# A minibinder on a bacterial SnoaL 3 domain protein

The starting design is a helical minibinder of 73 residues that lays its second helix against the target, a bacterial protein with a SnoaL 3 domain from the NTF2 superfamily. All structures and binding effects described here are computed by a prediction model, not measured in a laboratory.

Target sequence: MRWLICLVGLLCHSALATEKEAVDNVISNLHKFAAQANYASYFAQYDEEAIFIGTDASETWTLEEFKNYAKPVFDRGSGWTYKSRERHIYFSPNKDVAWFDELLDNASLGLTRGTGVLIKTEGGWKFTQYHLTIPIPNELAKTLTSQIKTFSAGNKKPVE

Starting binder sequence: QLSPRERRRRAISRAVAEFMRDRYAENPEADPNDLYMLLGPYGKGEDGSKVVAEFHESEELRQIVADARERAQ

Co-folded model of the target and the binder:
């Protein structure tokens, strides 16, 4: 009985490590497929009810909207290149939901942060949310927020 | 007398022209993906993605980019 308990403990640790690797691979594959402009494989990482949250405050995208936005970028063959610098992955008690944060290097934007949520499905782990943001150094926050206030006051779109 | 689609197209053209003057001049080798990011909000809603896609393939965009590069020299 005592050595059976030890064997179960070892199997539980292996299963958790396997799930963390699985989620880590899904997130890394998302960026790989984006960099390859592989539209089909990129969007296969999302659950059908997923949302994408862009850097602009108006950008809360349904998956269908995000597909339409992304298609011309991928069709040109350029895609997006975000290189992970660090990543932290967390699990719900039942190990059926995961969430993460990561820092990413992008040649155009510099340092960015991705956060999101994945759910475990029959087809593996799938994104239900990805949020990309541009973190602001605290030393620049006042200057940048003043510029944003001026921009927003002058850039109101009419009803279209 | 502009339709909603025509108003959206004009808003896109203005946003791109302003972006190219201000930010593309700072970095003449700017990643073309910056334009897709800029135009994300204009692709929201009915037909928005189609108008943005048409603009990306337009001669107007190519002229705006050419003019901005010439000014940045």
């Amino acid at each position: 009985m005592r050595w059976l308990i030890c064997l179960v403990g070892l199997l539980c640790h292996s299963a958790l490590a396997t799930e963390k690797e699985a989620v880590d691979n899904v997130i890394s594959n998302l960026h790989k497929f984006a960099a390859q402009a592989n539209y089909a494989s990129y969007f296969a990482q999302y659950d059908e009810e997923a949302i994408f949250i862009g850097t602009d405050a108006s950008e809360t995208w349904t998956l269908e909207e995000f597909k339409n936005y992304a298609k011309p970028v991928f069709d040109r063959g350029s895609g997006w290149t975000y290189k992970s610098r660090e990543r932290h992955i967390y699990f719900s008690p039942n190990k059926d939901v995961a969430w993460f944060d990561e820092l990413l290097d992008n040649a155009s934007l510099g340092l960015t942060r991705g956060t999101g949520v994945l759910i475990k499905t029959e087809g593996g782990w799938k994104f239900t949310q990805y949020h990309l943001t541009i973190p602001i150094p605290n030393e620049l926050a006042k200057t940048l927020t003043s510029q944003i206030k001026t921009f927003s006051a002058g850039n109101k779109k009419p009803v279209e | 007398q502009l339709s909603p689609r025509e108003r959206r197209r004009r808003a896109i053209s203005r946003a791109v022209a302003e972006f190219m003057r201000d930010r593309y001049a700072e970095n003449p080798e700017a990643d073309p993906n910056d334009l897709y990011m800029l135009l994300g909000p204009y692709g929201k809603g009915e037909d928005g993605s189609k108008v943005v896609a048409e603009f990306h393939e337009s001669e107007e965009l190519r002229q705006i980019v050419a003019d901005a590069r010439e000014r940045a020299q």

Early in binder helix 2, N33 hydrogen-bonds to target S78 and the G79 backbone, and D34 to target S108. Binder Y36 lies against P72, V73 and R76 on a target helix, while binder M37 rests on target T55 and L109. Further along, binder P41 meets target D56 and E59, and binder K44 reaches from a loop to target T60, W61 and E65. Helix 3 contributes S49, which sits against target N68.

Each candidate applies its edits to the current lead, the best binder so far.

## Helix 2 and the loop that follows it

Q: How does D34L/Y42G compare with the starting design?

A: It scores below it. Binder D34 hydrogen-bonds to target S108, which a leucine side chain cannot do, while Y42 has no stable contact. The candidate cannot be placed reliably on the target, so the lost bond is only a likely cause, and glycine may also loosen helix 2.

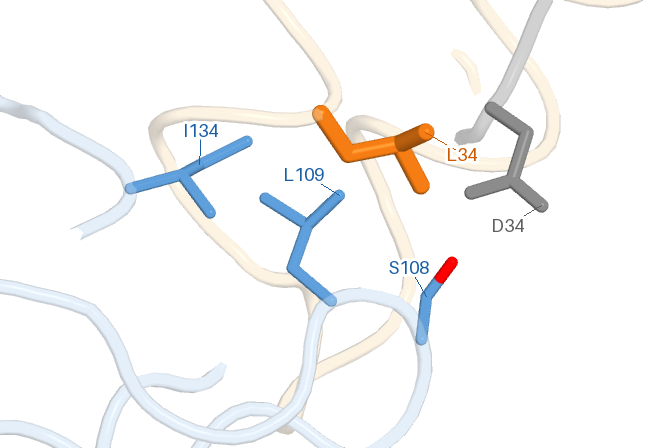
D34L, overlaid on the earlier pose near target S108, L109 and I134, with the old side chain gray, the new one orange and target residues blue. These views use one predicted model apiece and draw its polar contacts as dashes; the description keeps to bonds found in a majority of the models.

Q: What happens with D34L/P41S?

A: Predicted affinity falls. Besides removing the aspartate that bonds to target S108, this candidate replaces the proline ring resting on target D56 and E59 with a small polar side chain. No dependable arrangement emerges, and either edit could be responsible.

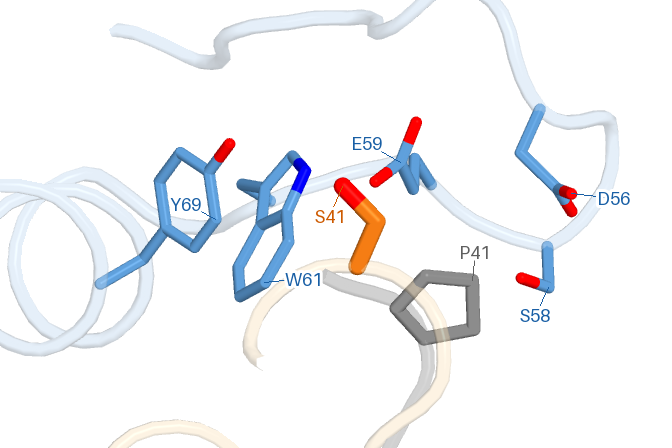
P41S, overlaid on the earlier pose beside target D56, E59 and W61.

Q: What is the effect of R8E/P41I?

A: The predicted effect is negative. Binder R8, in helix 1, has no consistent partner at this stage. Isoleucine keeps position 41 nonpolar, but its branched shape may fit target D56 and E59 less well than proline. With the binder's placement uncertain, the charge reversal at position 8 cannot be ruled out.

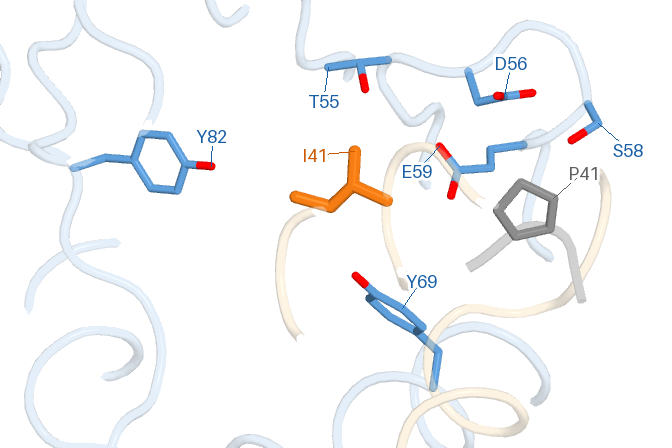
P41I, superimposed on the earlier pose near target D56, E59 and Y69.

Q: How does R8L/Y42F fare?

A: Predicted affinity decreases. The edits remove a charge from helix 1 and a hydroxyl from helix 2. Neither original residue touches the target steadily, and the candidate has no reliable pose, so contacts do not explain the result.

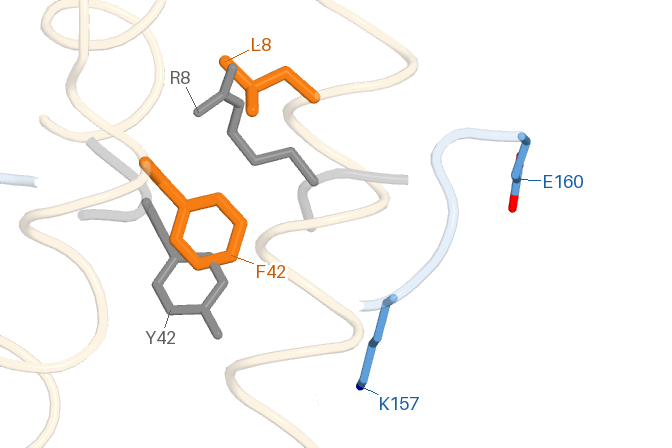
Y42F and R8L, with target K157 and E160.

Q: What does Y36M/P41E do?

A: This candidate scores below the current lead. Binder Y36 covers target P72, V73 and R76 and hydrogen-bonds to R76, and methionine has neither its ring nor its hydroxyl. Glutamate at position 41 would put negative charge beside the target's acidic D56 and E59. Both are plausible costs, though the new contacts are unresolved.

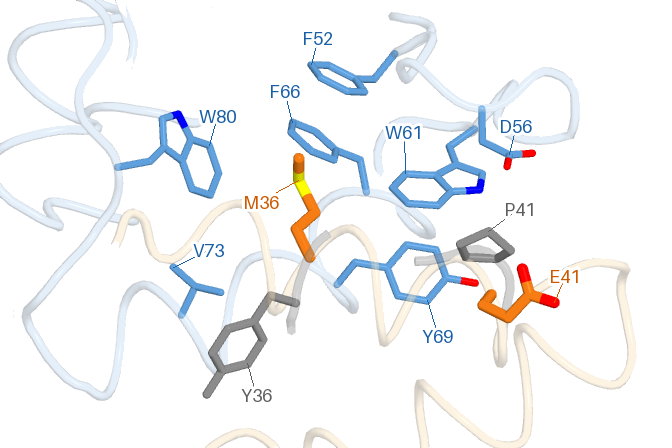
Y36M and P41E among target D56, W61, Y69, V73 and W80.

Q: What follows from G40I/K44Y?

A: Predicted affinity falls. Binder G40 grazes target E59, W61 and Y69, where isoleucine may lack room. Binder K44 bonds to the target's T60 backbone, lies along W61 and forms a salt bridge with E65, a charge pairing that tyrosine cannot supply. The modelled complex is too uncertain to show which matters more.

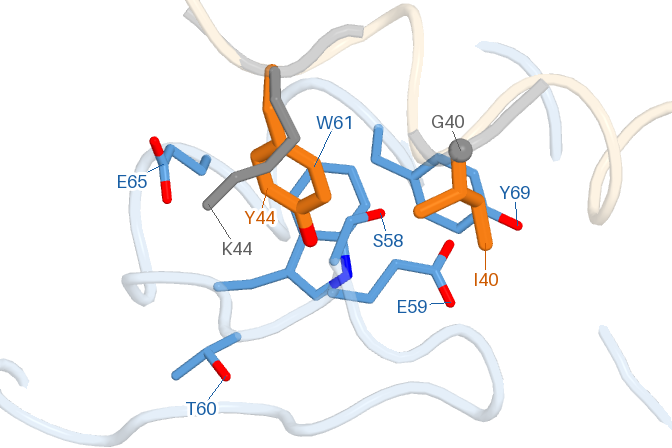
K44Y and G40I, overlaid on the earlier pose near target T60, W61, E65 and Y69.

Q: How does Y36E/P41A turn out?

A: Its predicted effect is negative. Glutamate could in principle pair with target R76, but it gives up the aromatic surface that covers target P72 and V73. Alanine also offers target D56 and E59 less surface than proline. These remain inferences, since no trustworthy pose is found.

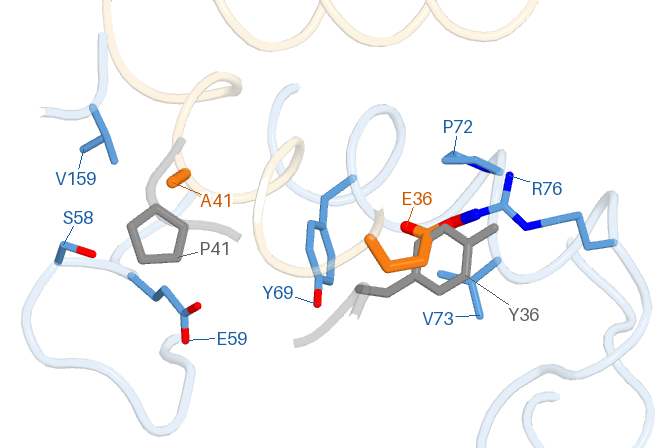
Y36E and P41A, with target E59, Y69, P72, V73 and R76.

Q: What about N33L/K44N?

A: Predicted affinity decreases. Leucine's side chain cannot reproduce the hydrogen bonds from binder N33 to target S78 and G79. Asparagine at position 44 is uncharged and probably too short to span target T60, W61 and E65. Polar contacts at both ends of helix 2 are thus at risk, and the binder's position becomes unclear.

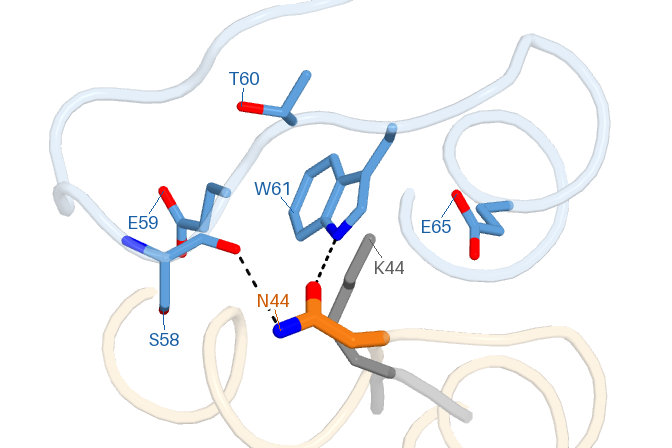
K44N beside target T60, W61 and E65.

Q: Where does G40F/Y42E stand?

A: It scores below the current lead. Like isoleucine earlier, phenylalanine may crowd the spot where glycine brushes target E59, W61 and Y69. Y42E adds an acid at a position with no steady contact. Without a dependable pose or a lone edit at position 40, crowding is only a suggestion.

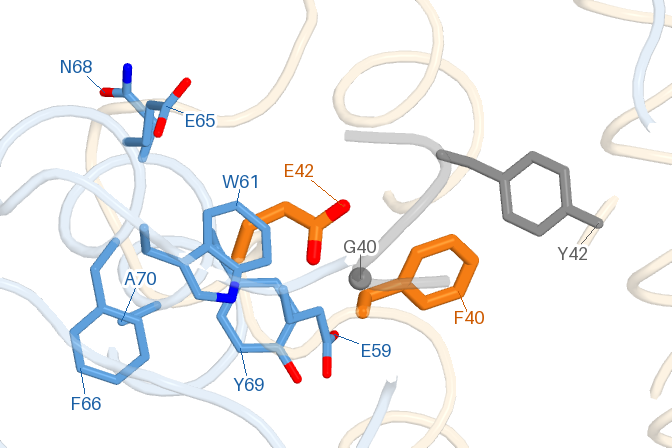
G40F and Y42E, superimposed on the earlier pose near target E59, W61 and Y69.

Q: What does P41N/Y42E bring?

A: The predicted effect is negative, and the starting design remains the current lead. The proline that rests on target D56 and E59 is gone, and no new contacts can be assigned. Its compact, rigid ring may suit this site, although every replacement so far comes with a second edit.

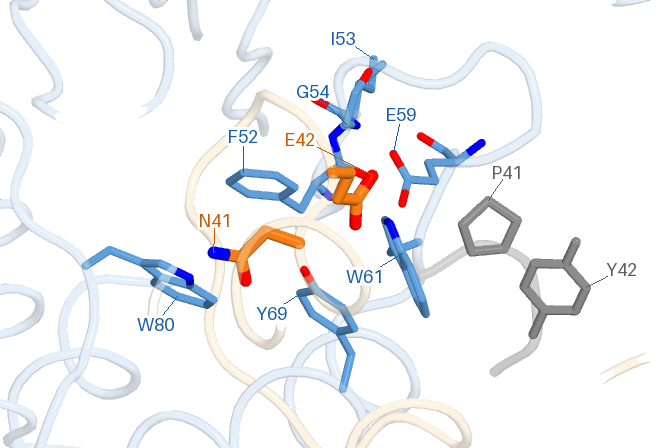
P41N and Y42E, overlaid on the earlier pose near target E59, W61, Y69 and W80.

## Around target V73, R76 and W80

Q: What happens with A15K/H56F, in helices 1 and 3?

A: Predicted affinity rises sharply, and both edits are carried forward in a new current lead. Neither original residue has a steady contact. Now binder F56 lies against target R76, plausibly because a phenyl ring suits arginine's long chain and flat tip, while K15 just brushes target N155.

The rest of the interface shifts too. Binder N33 gains contact with target V73 and a backbone hydrogen bond to W80, and the backbone of binder D31 bonds to target S108. Binder Y36 lets go of target R76, and M37 of target T55. F56 looks the likelier contributor, but neither edit is tested alone.

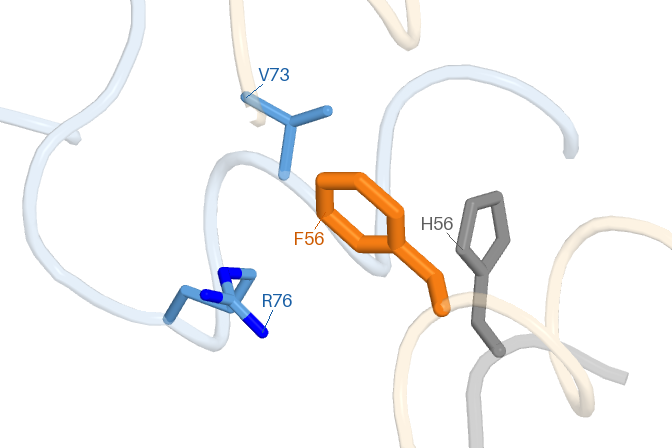
H56F beside target V73 and R76.

Q: How does M37G/L39M compare with this current lead?

A: It scores far below it. Binder M37 now rests on target W80, whereas glycine only skims W80 and Y69. At position 39, methionine turns a faint touch on target Y69 into packing and a backbone hydrogen bond. That gain apparently cannot offset uncovering the tryptophan and putting a flexible glycine in the helix.

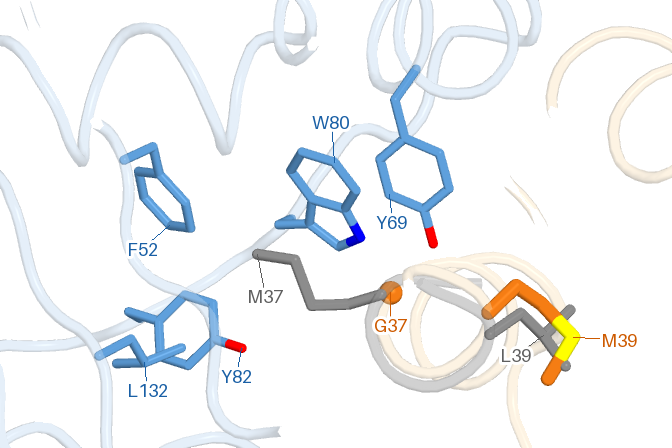
M37G and L39M among target F52, Y69, W80, Y82 and L132.

Q: What is the result of P32E/L38I?

A: Predicted affinity decreases steeply. Binder E32 forms a salt bridge with target R76, which proline hardly reaches, but I38 loses the contact that leucine makes with target L109. Binder M37 picks up L109 instead. Hydrogen bonds also vanish from binder D31, N33 and D34 to target S108, W80 and N106 respectively. The new salt bridge seems a poor trade for that network.

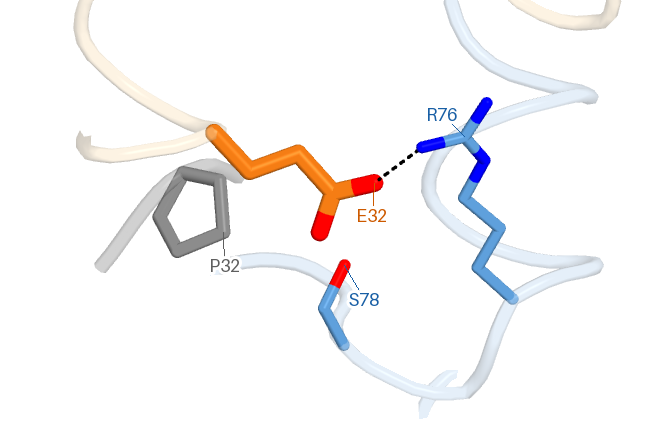
P32E beside target R76 and S78.

Q: What comes of P32Y/K44Y?

A: The predicted effect is strongly negative. Binder P32 has only a light touch on target R76, whereas K44 holds target T60, W61 and E65. As with the earlier K44Y candidate, no reliable placement is found. Losing the lysine is a reasonable suspect, though removing proline from the start of helix 2 may also count.

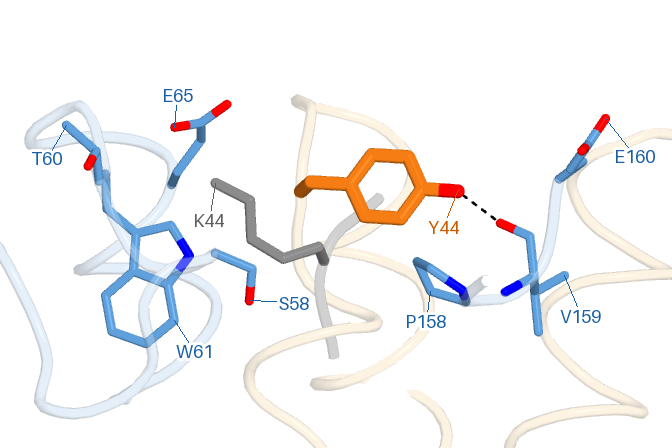
K44Y, with target T60, W61, E65 and E160.

## Helix 3 and the target helix

Q: What does N27D/S49R do?

A: Predicted affinity increases greatly, and the candidate becomes the current lead, keeping A15K/H56F as well. Binder S49 by now has no steady contact, but the longer arginine lies against target N68 and Y69, and binder V52 also settles on Y69. Position 27 has no consistent partner before or after. Fuller packing by helix 3 is the likely explanation, though an indirect contribution from N27D is possible.

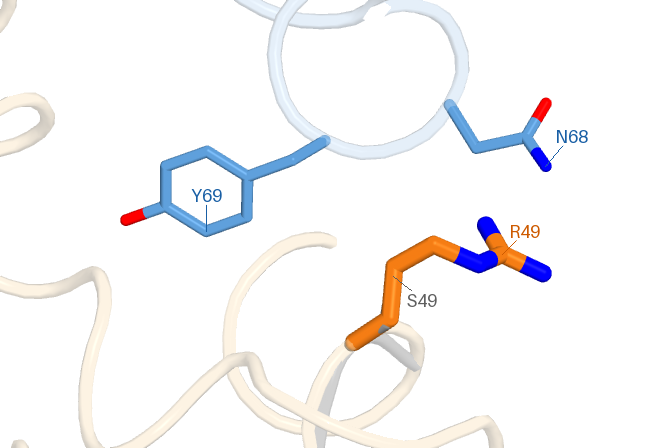
S49R beside target N68 and Y69.

Q: How does R49I/F56Y fare?

A: It scores below the current lead. Isoleucine keeps contact with target N68 but not Y69, perhaps for lack of reach. Binder Y56 adds target P72 to the V73 and R76 that phenylalanine already covers, yet binder Y36 loses P72. That contact seems to change hands with little net gain.

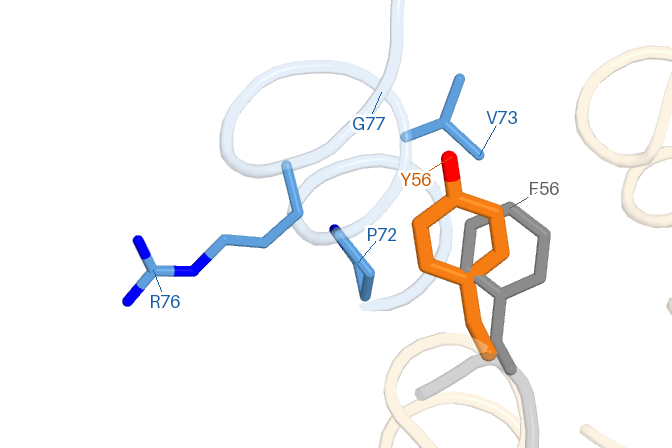
F56Y, with target P72, V73, R76 and G77.

## Helix 2 and the loop that precedes it

Q: What follows from D31Y/L39F?

A: Predicted affinity falls sharply. Binder D31 bonds to target S108 through its backbone, and L39 lightly touches target Y69. An aspartate just before a helix often stabilizes its first turn, so tyrosine may disturb that geometry, or the added rings may not fit. The candidate's pose is too doubtful to tell.

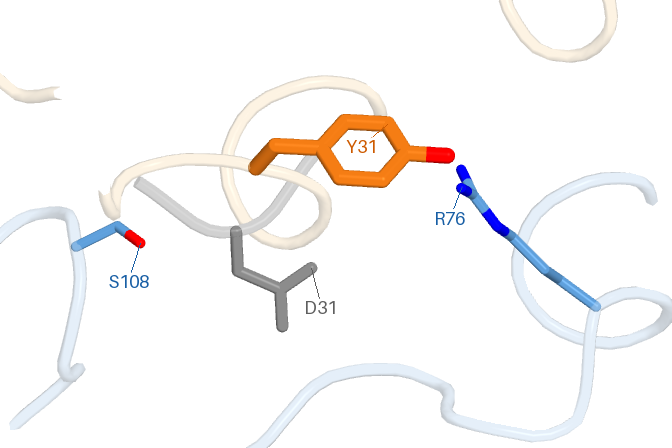
D31Y, overlaid on the earlier pose near target R76 and S108.

Q: What is the effect of A30L/N33R?

A: The predicted effect is large and negative. Leucine makes fuller contact with target S108 than alanine does. Arginine, however, merely leans on target S78, giving up asparagine's hydrogen bonds to target S78, G79 and W80 and its contact with V73. Target P72 also passes from binder Y36 to A53. The short amide probably fits this target loop in a way that arginine cannot.

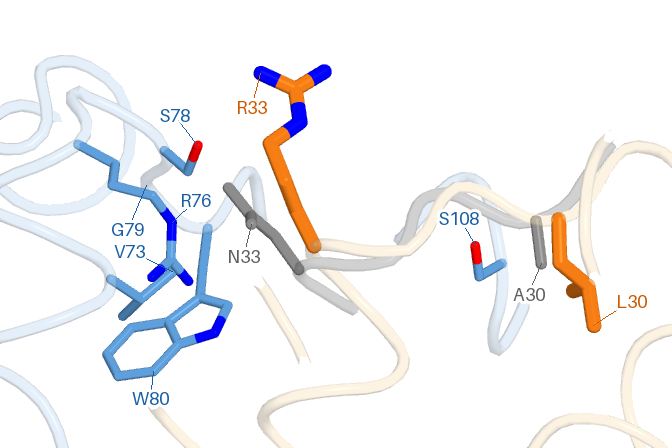
N33R and A30L among target V73, S78, G79, W80 and S108.

Q: Where does A11E/P41A stand?

A: It scores far below the current lead. Binder position 11 has no stable contact in either form. Alanine at position 41 makes a backbone hydrogen bond to target E59 but loses proline's packing against D56 and E59. Elsewhere, binder V52 leaves target Y69, and N33 gains a bond to target R76. The result fits a preference for proline, though A11E may share the cost.

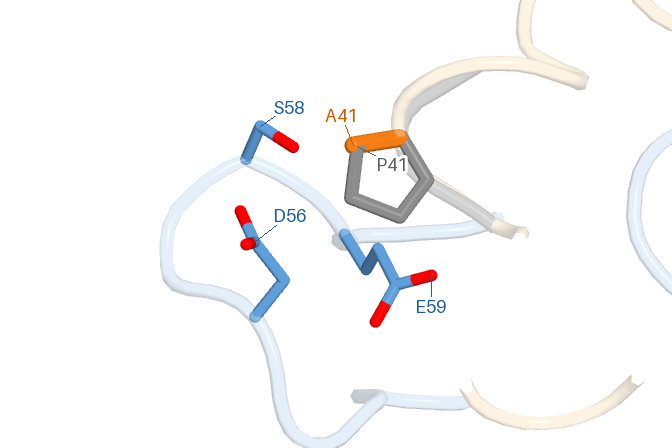
P41A beside target D56, S58 and E59.

## The whole interface

The best design overall carries A15K/N27D/S49R/H56F. It scores far above the starting design, and its interface is predicted with confidence.

Final binder sequence: QLSPRERRRRAISRKVAEFMRDRYAEDPEADPNDLYMLLGPYGKGEDGRKVVAEFFESEELRQIVADARERAQ

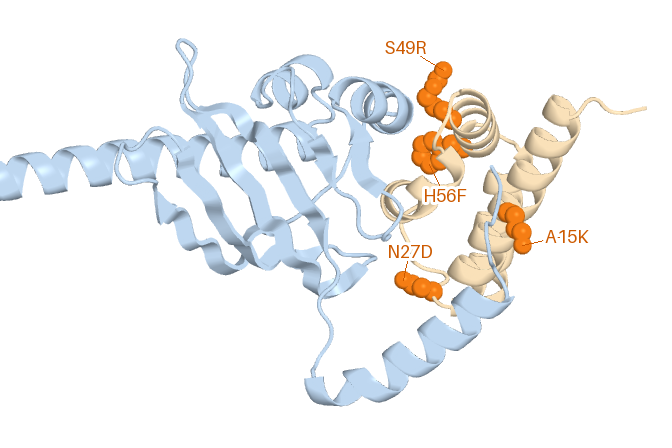
The final complex, with the target pale blue, the binder pale orange and the side chains that differ from the start as orange spheres.

The predictions favor a binder whose helix 2 has polar anchors at both ends. At its start, these are short side chains: N33 for the target loop from S78 to W80, and D34 for target N106 and S108, supported by the binder's D31 backbone. Beyond its far end, the long, positive K44 serves target T60, W61 and E65.

Between the anchors, the favored residues are an aromatic Y36 against target Y69, P72 and V73, nonpolar M37 and L38 on target W80 and L109, a tiny G40 beside target Y69, and P41 against target D56 and E59. Both predicted gains come with added packing from helix 3, where a long R49 lies on target N68 and Y69 and an aromatic F56 on target V73 and R76. Binder V52 on target Y69 and binder R8 on target E160 complete the interface.

The predictions disfavor candidates that add bulk at position 40, replace P41 or K44, strip the packing surface from positions 36 to 38, or trade the hydrogen bonds around N33 and D34 for an isolated new contact. Because all the edits come in pairs, each of these single-position preferences is an inference.